# Mutating a minibinder against a viral macro domain

A tyrosine with two aspartates beside it on the same helix marked the binding site on this target, a macro domain-containing protein from Phapecoctavirus. A second helix offered a hydrophobic patch, and nearby loops added polar and charged groups.

Target sequence: MLKMKTGNLIDAAKTGEVTVIAHCCNCMCNMGAGIAPQIKYAFPYAYEADLATGAGNQKKLGSFSLGEPEDYPNPMVYNLYGQYRYGYNSKGRQLDYDALYDALAAMAMDLHNYDKGDQPAHKIGLPMIGAGHAGGNWAIIEVMIKETLVKAGHDVTIYKL

Starting minibinder: MELLKELLEKLKNDLGFSEEEVEKAGKIIRKYVKSEEDFKEVAKSNEEFLEVFKNARDERERRIIIYIFGQADYSYALEDAERN

Structure prediction before any mutation:
């Protein structure tokens, strides 16, 4: 199921309202724009996981890295490599739609490695992923989320302010 | 510019989709796109994207349509930025 909610994703993750979050991440290990600085500050293990992959490797496109918390209720954080670069771009979008789709599909499958048979399904919280500074079209990205995370059986809540 | 034609060829030649798969998805798209100029207008319309997508009958057709419209969104946004 996919639903929209007005609210702060970081707060929802801190209180356990969502247990898994994801964001569109660049391949340059720079969490400097959009929601990424808030994730880096609140959940520094997510940035540590990103740093471990190395900066500038285009082969990261379409994959993810995973920040796993030491202490609950802190969320698992998926860094989805849906763009190569970051920052200001006078030429248009940074989002690589094909890479974001592949990263979402990979996350959908990987998350099942953390299923607990007698526990509730994972509660995924997302920002409007890929549509902010990456410049993506939300109508396309929403379809991508439905075709990947939702079809894999995950409950997804999109948080917007 | 012949972006739709180029993307359909790339799906067949470079991305591992069969000719049949690409032709089936192409027929769905061409119900809404009569020319390359039509494609630019259709690709910029979220409503028309969703209408095209709803007509996909299987997972492969859905994936092809997502690919084509995502690539078109990127390419036309870049084209518009360079002109301005």
């Amino acid at each position: 199921m996919l639903k929209m909610k007005t609210g702060n994703l970081i707060d929802a993750a801190k209180t356990g309202e969502v247990t898994v979050i994801a964001h569109c991440c660049n391949c340059m290990c720079n969490m400097g724009a959009g929601i990424a600085p808030q994730i880096k500050y609140a959940f520094p293990y997510a940035y540590e996981a990103d740093l471990a992959t190395g900066a500038g490797n285009q082969k990261k496109l379409g994959s993810f890295s995973l920040g796993e918390p030491e202490d609950y209720p802190n969320p698992m954080v998926y860094n989805l490599y849906g763009q190569y670069r970051y920052g200001y771009n006078s030429k248009g979008r940074q989002l690589d739609y094909d890479a974001l789709y592949d990263a979402l599909a990979a996350m959908a499958m990987d998350l099942h490695n953390y299923d607990k048979g007698d526990q509730p399904a994972h509660k995924i919280g997302l920002p409007m992923i890929g549509a902010g500074h990456a410049g993506g079209n939300w109508a396309i990205i929403e379809v991508m989320i439905k075709e990947t995370l939702v079809k894999a059986g995950h409950d997804v809540t999109i948080y917007k302010l | 510019m012949e972006l739709l034609k180029e993307l359909l060829e790339k799906l067949k030649n470079d991305l591992g989709f069969s000719e049949e798969e690409v032709e089936k998805a192409g027929k769905i798209i061409r119900k809404y796109v009569k020319s390359e100029e039509d494609f630019k207008e259709v690709a910029k319309s979220n409503e028309e994207f969703l209408e095209v997508f709803k007509n996909a009958r299987d997972e492969r057709e859905r994936r092809i349509i997502i690919y084509i419209f995502g690539q078109a969104d990127y390419s036309y946004a870049l084209e518009d930025a360079e002109r301005n």

No experiment stood behind these structures or binding outcomes; all were computed predictions. Each mutant was made from the parent sequence, meaning the best design up to that point. The binder had 84 residues, and every target residue named below is numbered higher than that.

At the start, F49 and F53 on binder helix 4 and I66 on helix 5 covered the target's I140, V143 and M144. Binder R63 lay against the target's tyrosine, Y101, and paired with its neighbors D98 and D102.

## F53R and L78T

For this mutant, predicted affinity fell far below that of the parent sequence. F53 had rested on target V143 and E147, and L78 on target K91. The mutant could not be placed reliably, so its contacts were unknown. Putting a charge against a hydrophobic patch was a plausible cause.

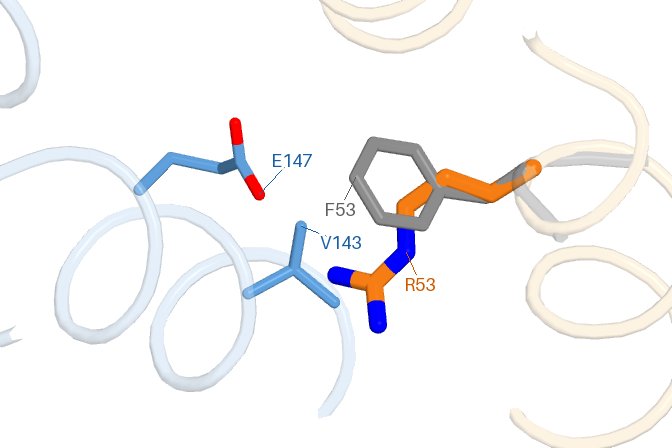
F53R laid onto the parent's pose, with the old side chain gray, the new one orange, and target V143 and E147 blue. Here and below, any dashes link polar atoms that lie close in one sampled model; a bond that most other predictions lack is treated as absent in the text.

## L15K and N46S

This mutant's modelled affinity came out behind the parent's. L15, in a binder loop, had made no steady contact, and K15 only grazed target D98. On helix 4, N46 had hydrogen-bonded to target N137 and touched A139, whereas S46 lay against A139 and E142. The binder shifted, gaining some contacts but losing the salt bridge from R62 to target E147 and part of I66's packing, which may have explained the decline.

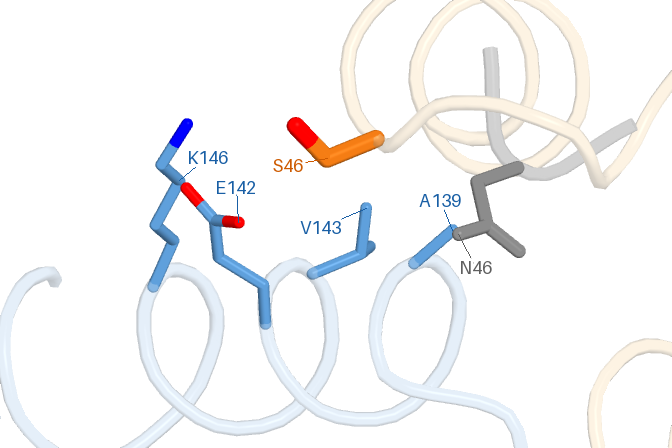
N46S near target A139, E142, V143 and K146, with the old binder laid onto the new pose.

## R63D and D73F

The predicted effect on binding was a large reduction. R63 had formed salt bridges with target D98 and D102, while D73 had paired with target R93 and hydrogen-bonded to Y97. No dependable pose emerged. An aspartate facing two target aspartates probably caused repulsion, though both mutations removed charge pairs.

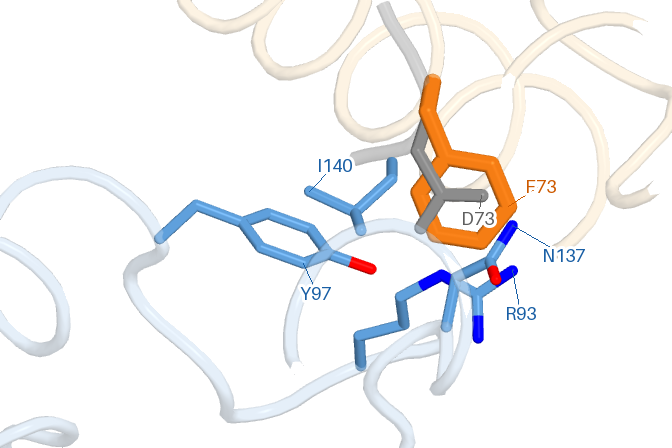
D73F laid onto the parent's pose, among target R93, Y97, N137 and I140.

## R63I and A77D

With these mutations, engagement with the target was expected to be severely impaired. Isoleucine could not replace the charge that R63 had offered target D98 and D102, and A77 had sat against target R93. The mutant's placement was too uncertain to show whether D77 paired with that arginine.

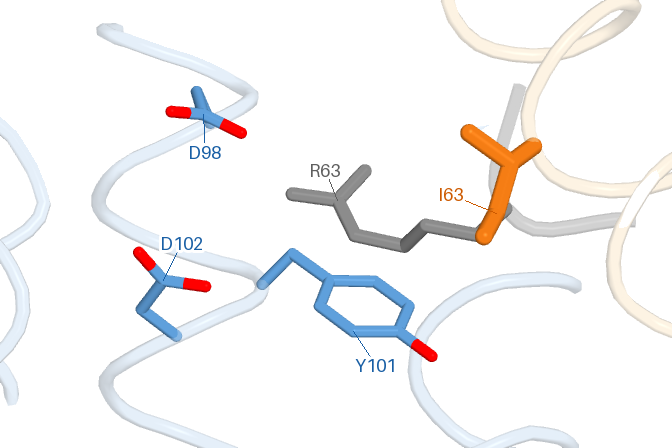
R63I laid onto the parent's pose, facing target D98, Y101 and D102.

## L15K and Y74R

The affinity prediction pointed up, and this mutant became the parent sequence. Unlike leucine, K15 formed a salt bridge with target D98. Y74 had leaned on target R93, while R74 only brushed R93 and G135. As the binder shifted, the backbone of A43 replaced N46 as the hydrogen-bond partner of target N137. Extra positive charge near the target's aspartates may have helped, although L15K had not been enough when paired with N46S.

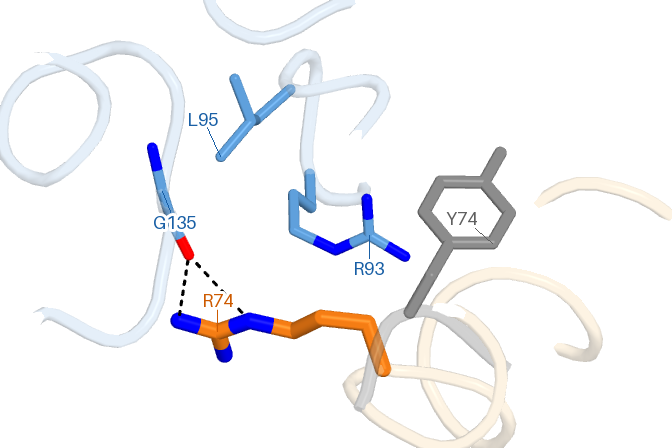
Y74R beside target R93, L95 and G135.

## N46Y and D73L

Relative to the new parent, predicted affinity fell steeply. N46 had touched target E142, whereas Y46 lay on N137 and I140. L73 stayed against target Y97 but gave up the aspartate's hydrogen bond to it. The pose moved and binder A43 lost its bond to N137, suggesting that the bulky tyrosine had crowded this corner.

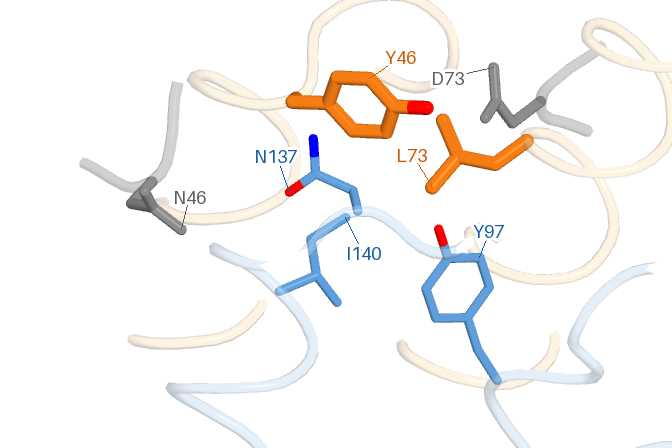
N46Y and D73L near target Y97, N137 and I140, with the old binder laid onto the new pose.

## L50A and R63E

Set against the parent, this mutant's computed affinity came out behind. L50 had skimmed target V143 and K146, while A50 met I140 in a different binding pose. E63 still lay against target Y101, but both salt bridges were gone. Glutamate apparently supplied some of arginine's packing while bringing an unsuitable charge.

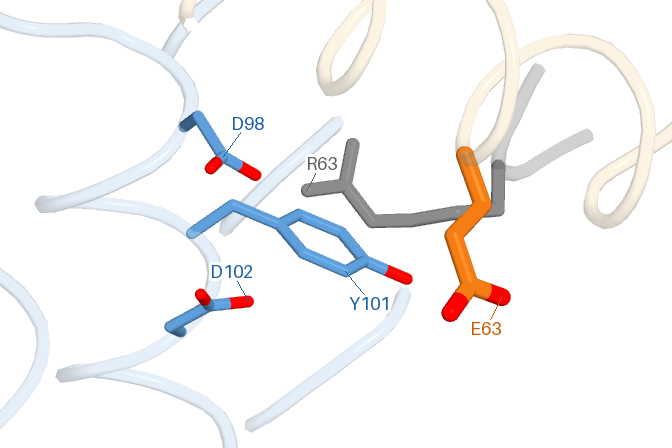
R63E opposite target D98, Y101 and D102.

## R62V and F69I

The modelled effect on binding was a large reduction. R62 had formed a salt bridge with target E147, but the short, neutral V62 scarcely reached E147 or V143. Binder position 69 traded a faint contact with target I140 for one with Y97. The binder adopted a different pose, perhaps because it had lost a charged anchor.

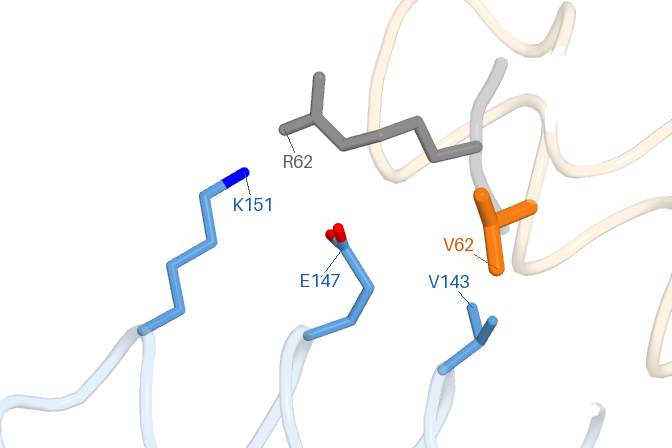
R62V near target V143, E147 and K151.

## N46S and F53Y

With this pair, the binder's engagement was predicted to be enhanced, and both mutations were carried forward. Y53 kept phenylalanine's contact with target V143 and added a hydrogen bond to E147, chemistry that suited the border between hydrophobic and acidic surface. S46 left target E142 and lightly touched N137 and A139.

In the shifted pose, binder F49 and L50 settled on target A139, and binder Q71 bonded to the backbone of Y97. The tyrosine's new bond was an attractive explanation, but its contribution was not isolated.

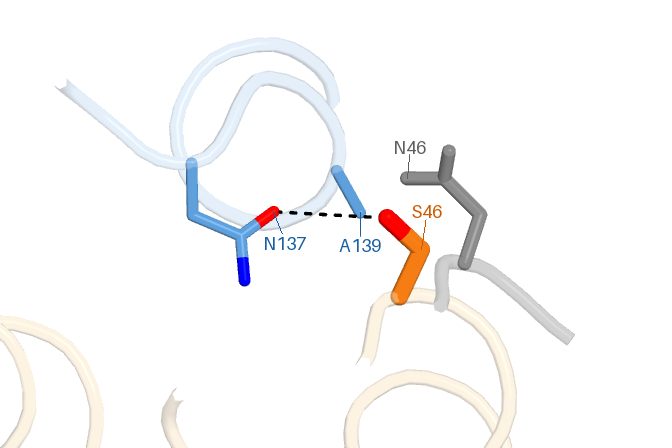
N46S beside target N137 and A139, with the old binder laid onto the new pose.

## S46E and R74F

The affinity prediction pointed sharply down. E46 rested on target A139, which serine had only grazed. In the parent, R74 had come to lie along target D96 and Y97 and hydrogen-bond to the backbone of L95. F74 made no lasting contact, and binder Q71 also lost its bond to Y97. Losing this polar network probably mattered, though the glutamate could have contributed too.

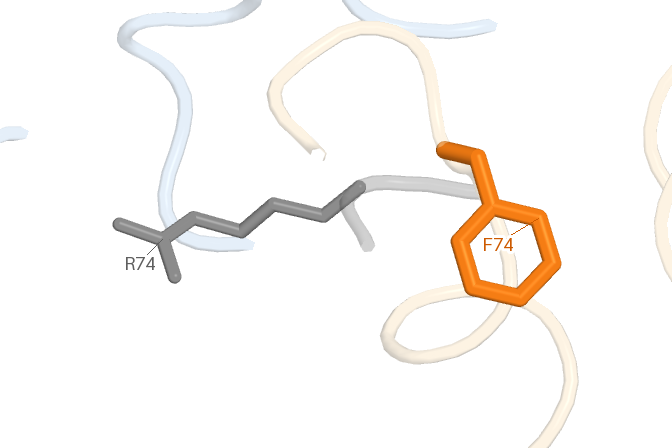
R74F with the old binder laid onto the new pose and no target residue close enough to draw.

## D73L and L78K

Predicted affinity rose, and this mutant became the parent sequence. L73 gave up the aspartate's salt bridge to target R93 and hydrogen bond to Y97, and nestled against Y97, G136 and N137. Neither L78 nor K78 made steady contact, so the contacts did not explain any role for that mutation.

Elsewhere, the backbone of binder S45 bonded to target N137. Binder Q71 and R74 both engaged target D96, with R74 exchanging its L95 backbone bond for a salt bridge. D73L had earlier fared badly alongside N46Y, which suggested that the outcome depended on the accompanying mutation or the parent.

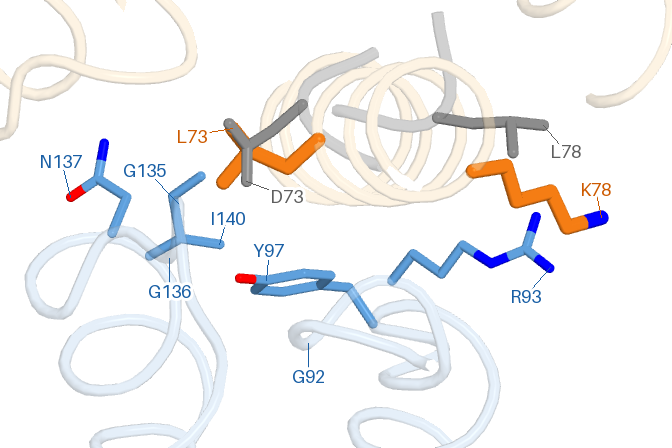
D73L and L78K with nearby target residues including R93, Y97, G136 and N137.

## S45T and R63F

This mutant's modelled affinity came out far behind the parent's. T45 lost serine's backbone bond to target N137 and hardly touched it. F63 kept contact with target Y101 but could not pair with D98 or D102, and binder Q71 lost its bonds to D96 and Y97. Packing against the tyrosine again seemed insufficient without a positive charge.

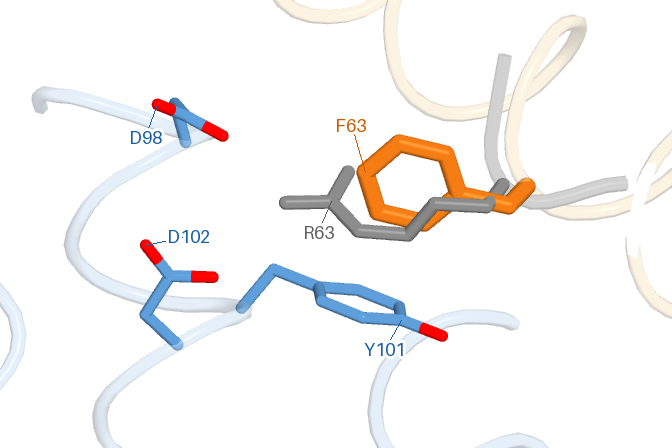
R63F beside target D98, Y101 and D102.

## S46T and E59D

The computed effect on binding was a large reduction. In the parent, S46 had hydrogen-bonded to target N137, and E59 had paired with target K151. Although both mutations were conservative, no reliable pose remained to explain the result. Threonine's extra methyl may have fitted poorly, or the shorter aspartate may have fallen out of reach of the lysine.

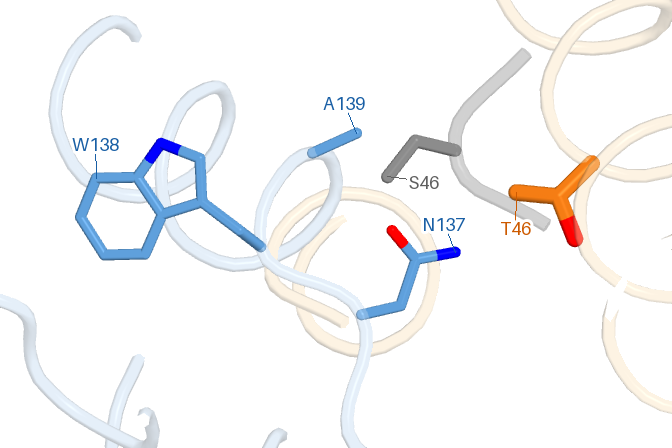
S46T laid onto the parent's pose, near target N137, W138 and A139.

## Y53N and Y67R

With these mutations, engagement was expected to be greatly impaired. N53 lost the tyrosine's contacts with target V143 and E147. Y67 had rested on target D98, whereas R67, in a different pose, bridged to D98 and D102 and lay against Y101. Those salt bridges apparently could not make up for the lost rings and the rearrangement.

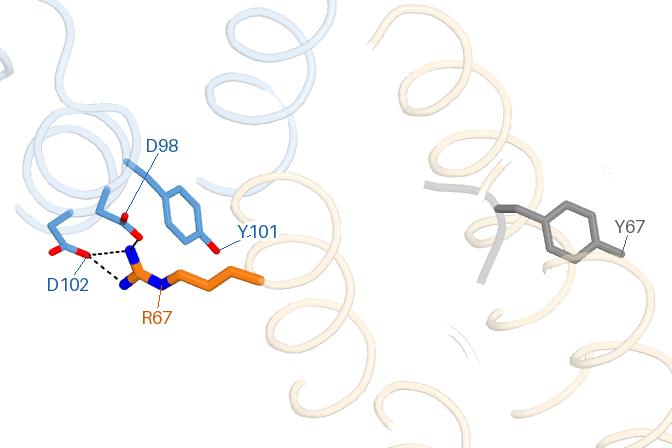
Y67R facing target D98, Y101 and D102, with the old binder laid onto the new pose.

## R62W and L73P

The affinity prediction dropped steeply. W62 touched target Y101 and hydrogen-bonded to E147, replacing arginine's salt bridge. P73 kept none of leucine's contacts with target Y97, G136 and N137. The binder shifted, separating its S45 from N137 and its I66 from Y101. Proline lacks a backbone amide hydrogen and may also have distorted helix 5.

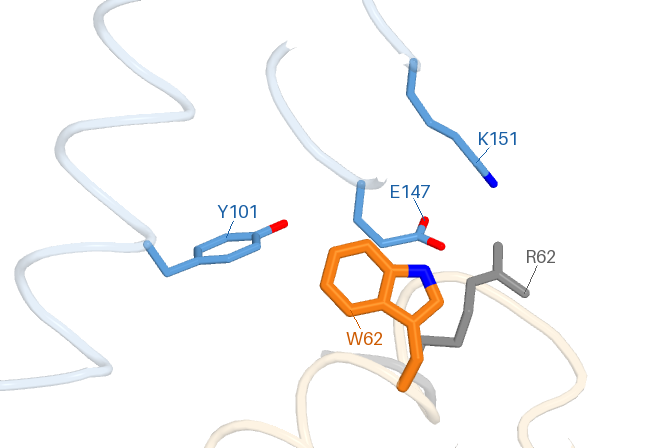
R62W among target Y101, E147 and K151.

## The resulting design

The best design carried L15K, N46S, F53Y, D73L, Y74R and L78K. Its predicted binding was far better than that of the starting design, and its interface was modelled with confidence.

Final sequence: MELLKELLEKLKNDKGFSEEEVEKAGKIIRKYVKSEEDFKEVAKSSEEFLEVYKNARDERERRIIIYIFGQALRSYAKEDAERN

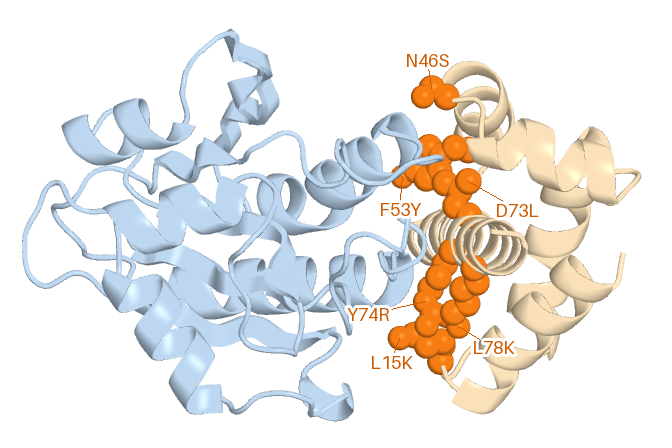
The final complex, with the target pale blue, the binder pale orange, and side chains that differ from the start as orange spheres.

## What the predictions favored

Because mutations came in pairs, the preferences at individual positions were inferences. The most consistent was for positive charge facing the target's aspartates: binder R63 and K15 at D98 and D102, and R74 at D96, supported by hydrogen bonds from Q71. Every mutant that replaced R63, whether with an acidic, aliphatic or aromatic residue, fared worse.

Over the target's A139, I140, V143 and M144, the predictions favored hydrophobic cover from binder F49, L50, Y53 and I66. At the edge of that patch, they favored the hydroxyl of Y53 and the charge of R62 toward target E147, and a glutamate at binder position 59 toward K151. Near target N137, the best design used a small serine at 46, backbone bonds from A43 and S45, and a leucine at 73 that also reached Y97.

The changes to avoid were those found in poorly predicted mutants: removing arginine from binder positions 62, 63 or 74, losing the ring at 53, placing tyrosine, glutamate or threonine at 46, and putting proline at 73 within the interface helix.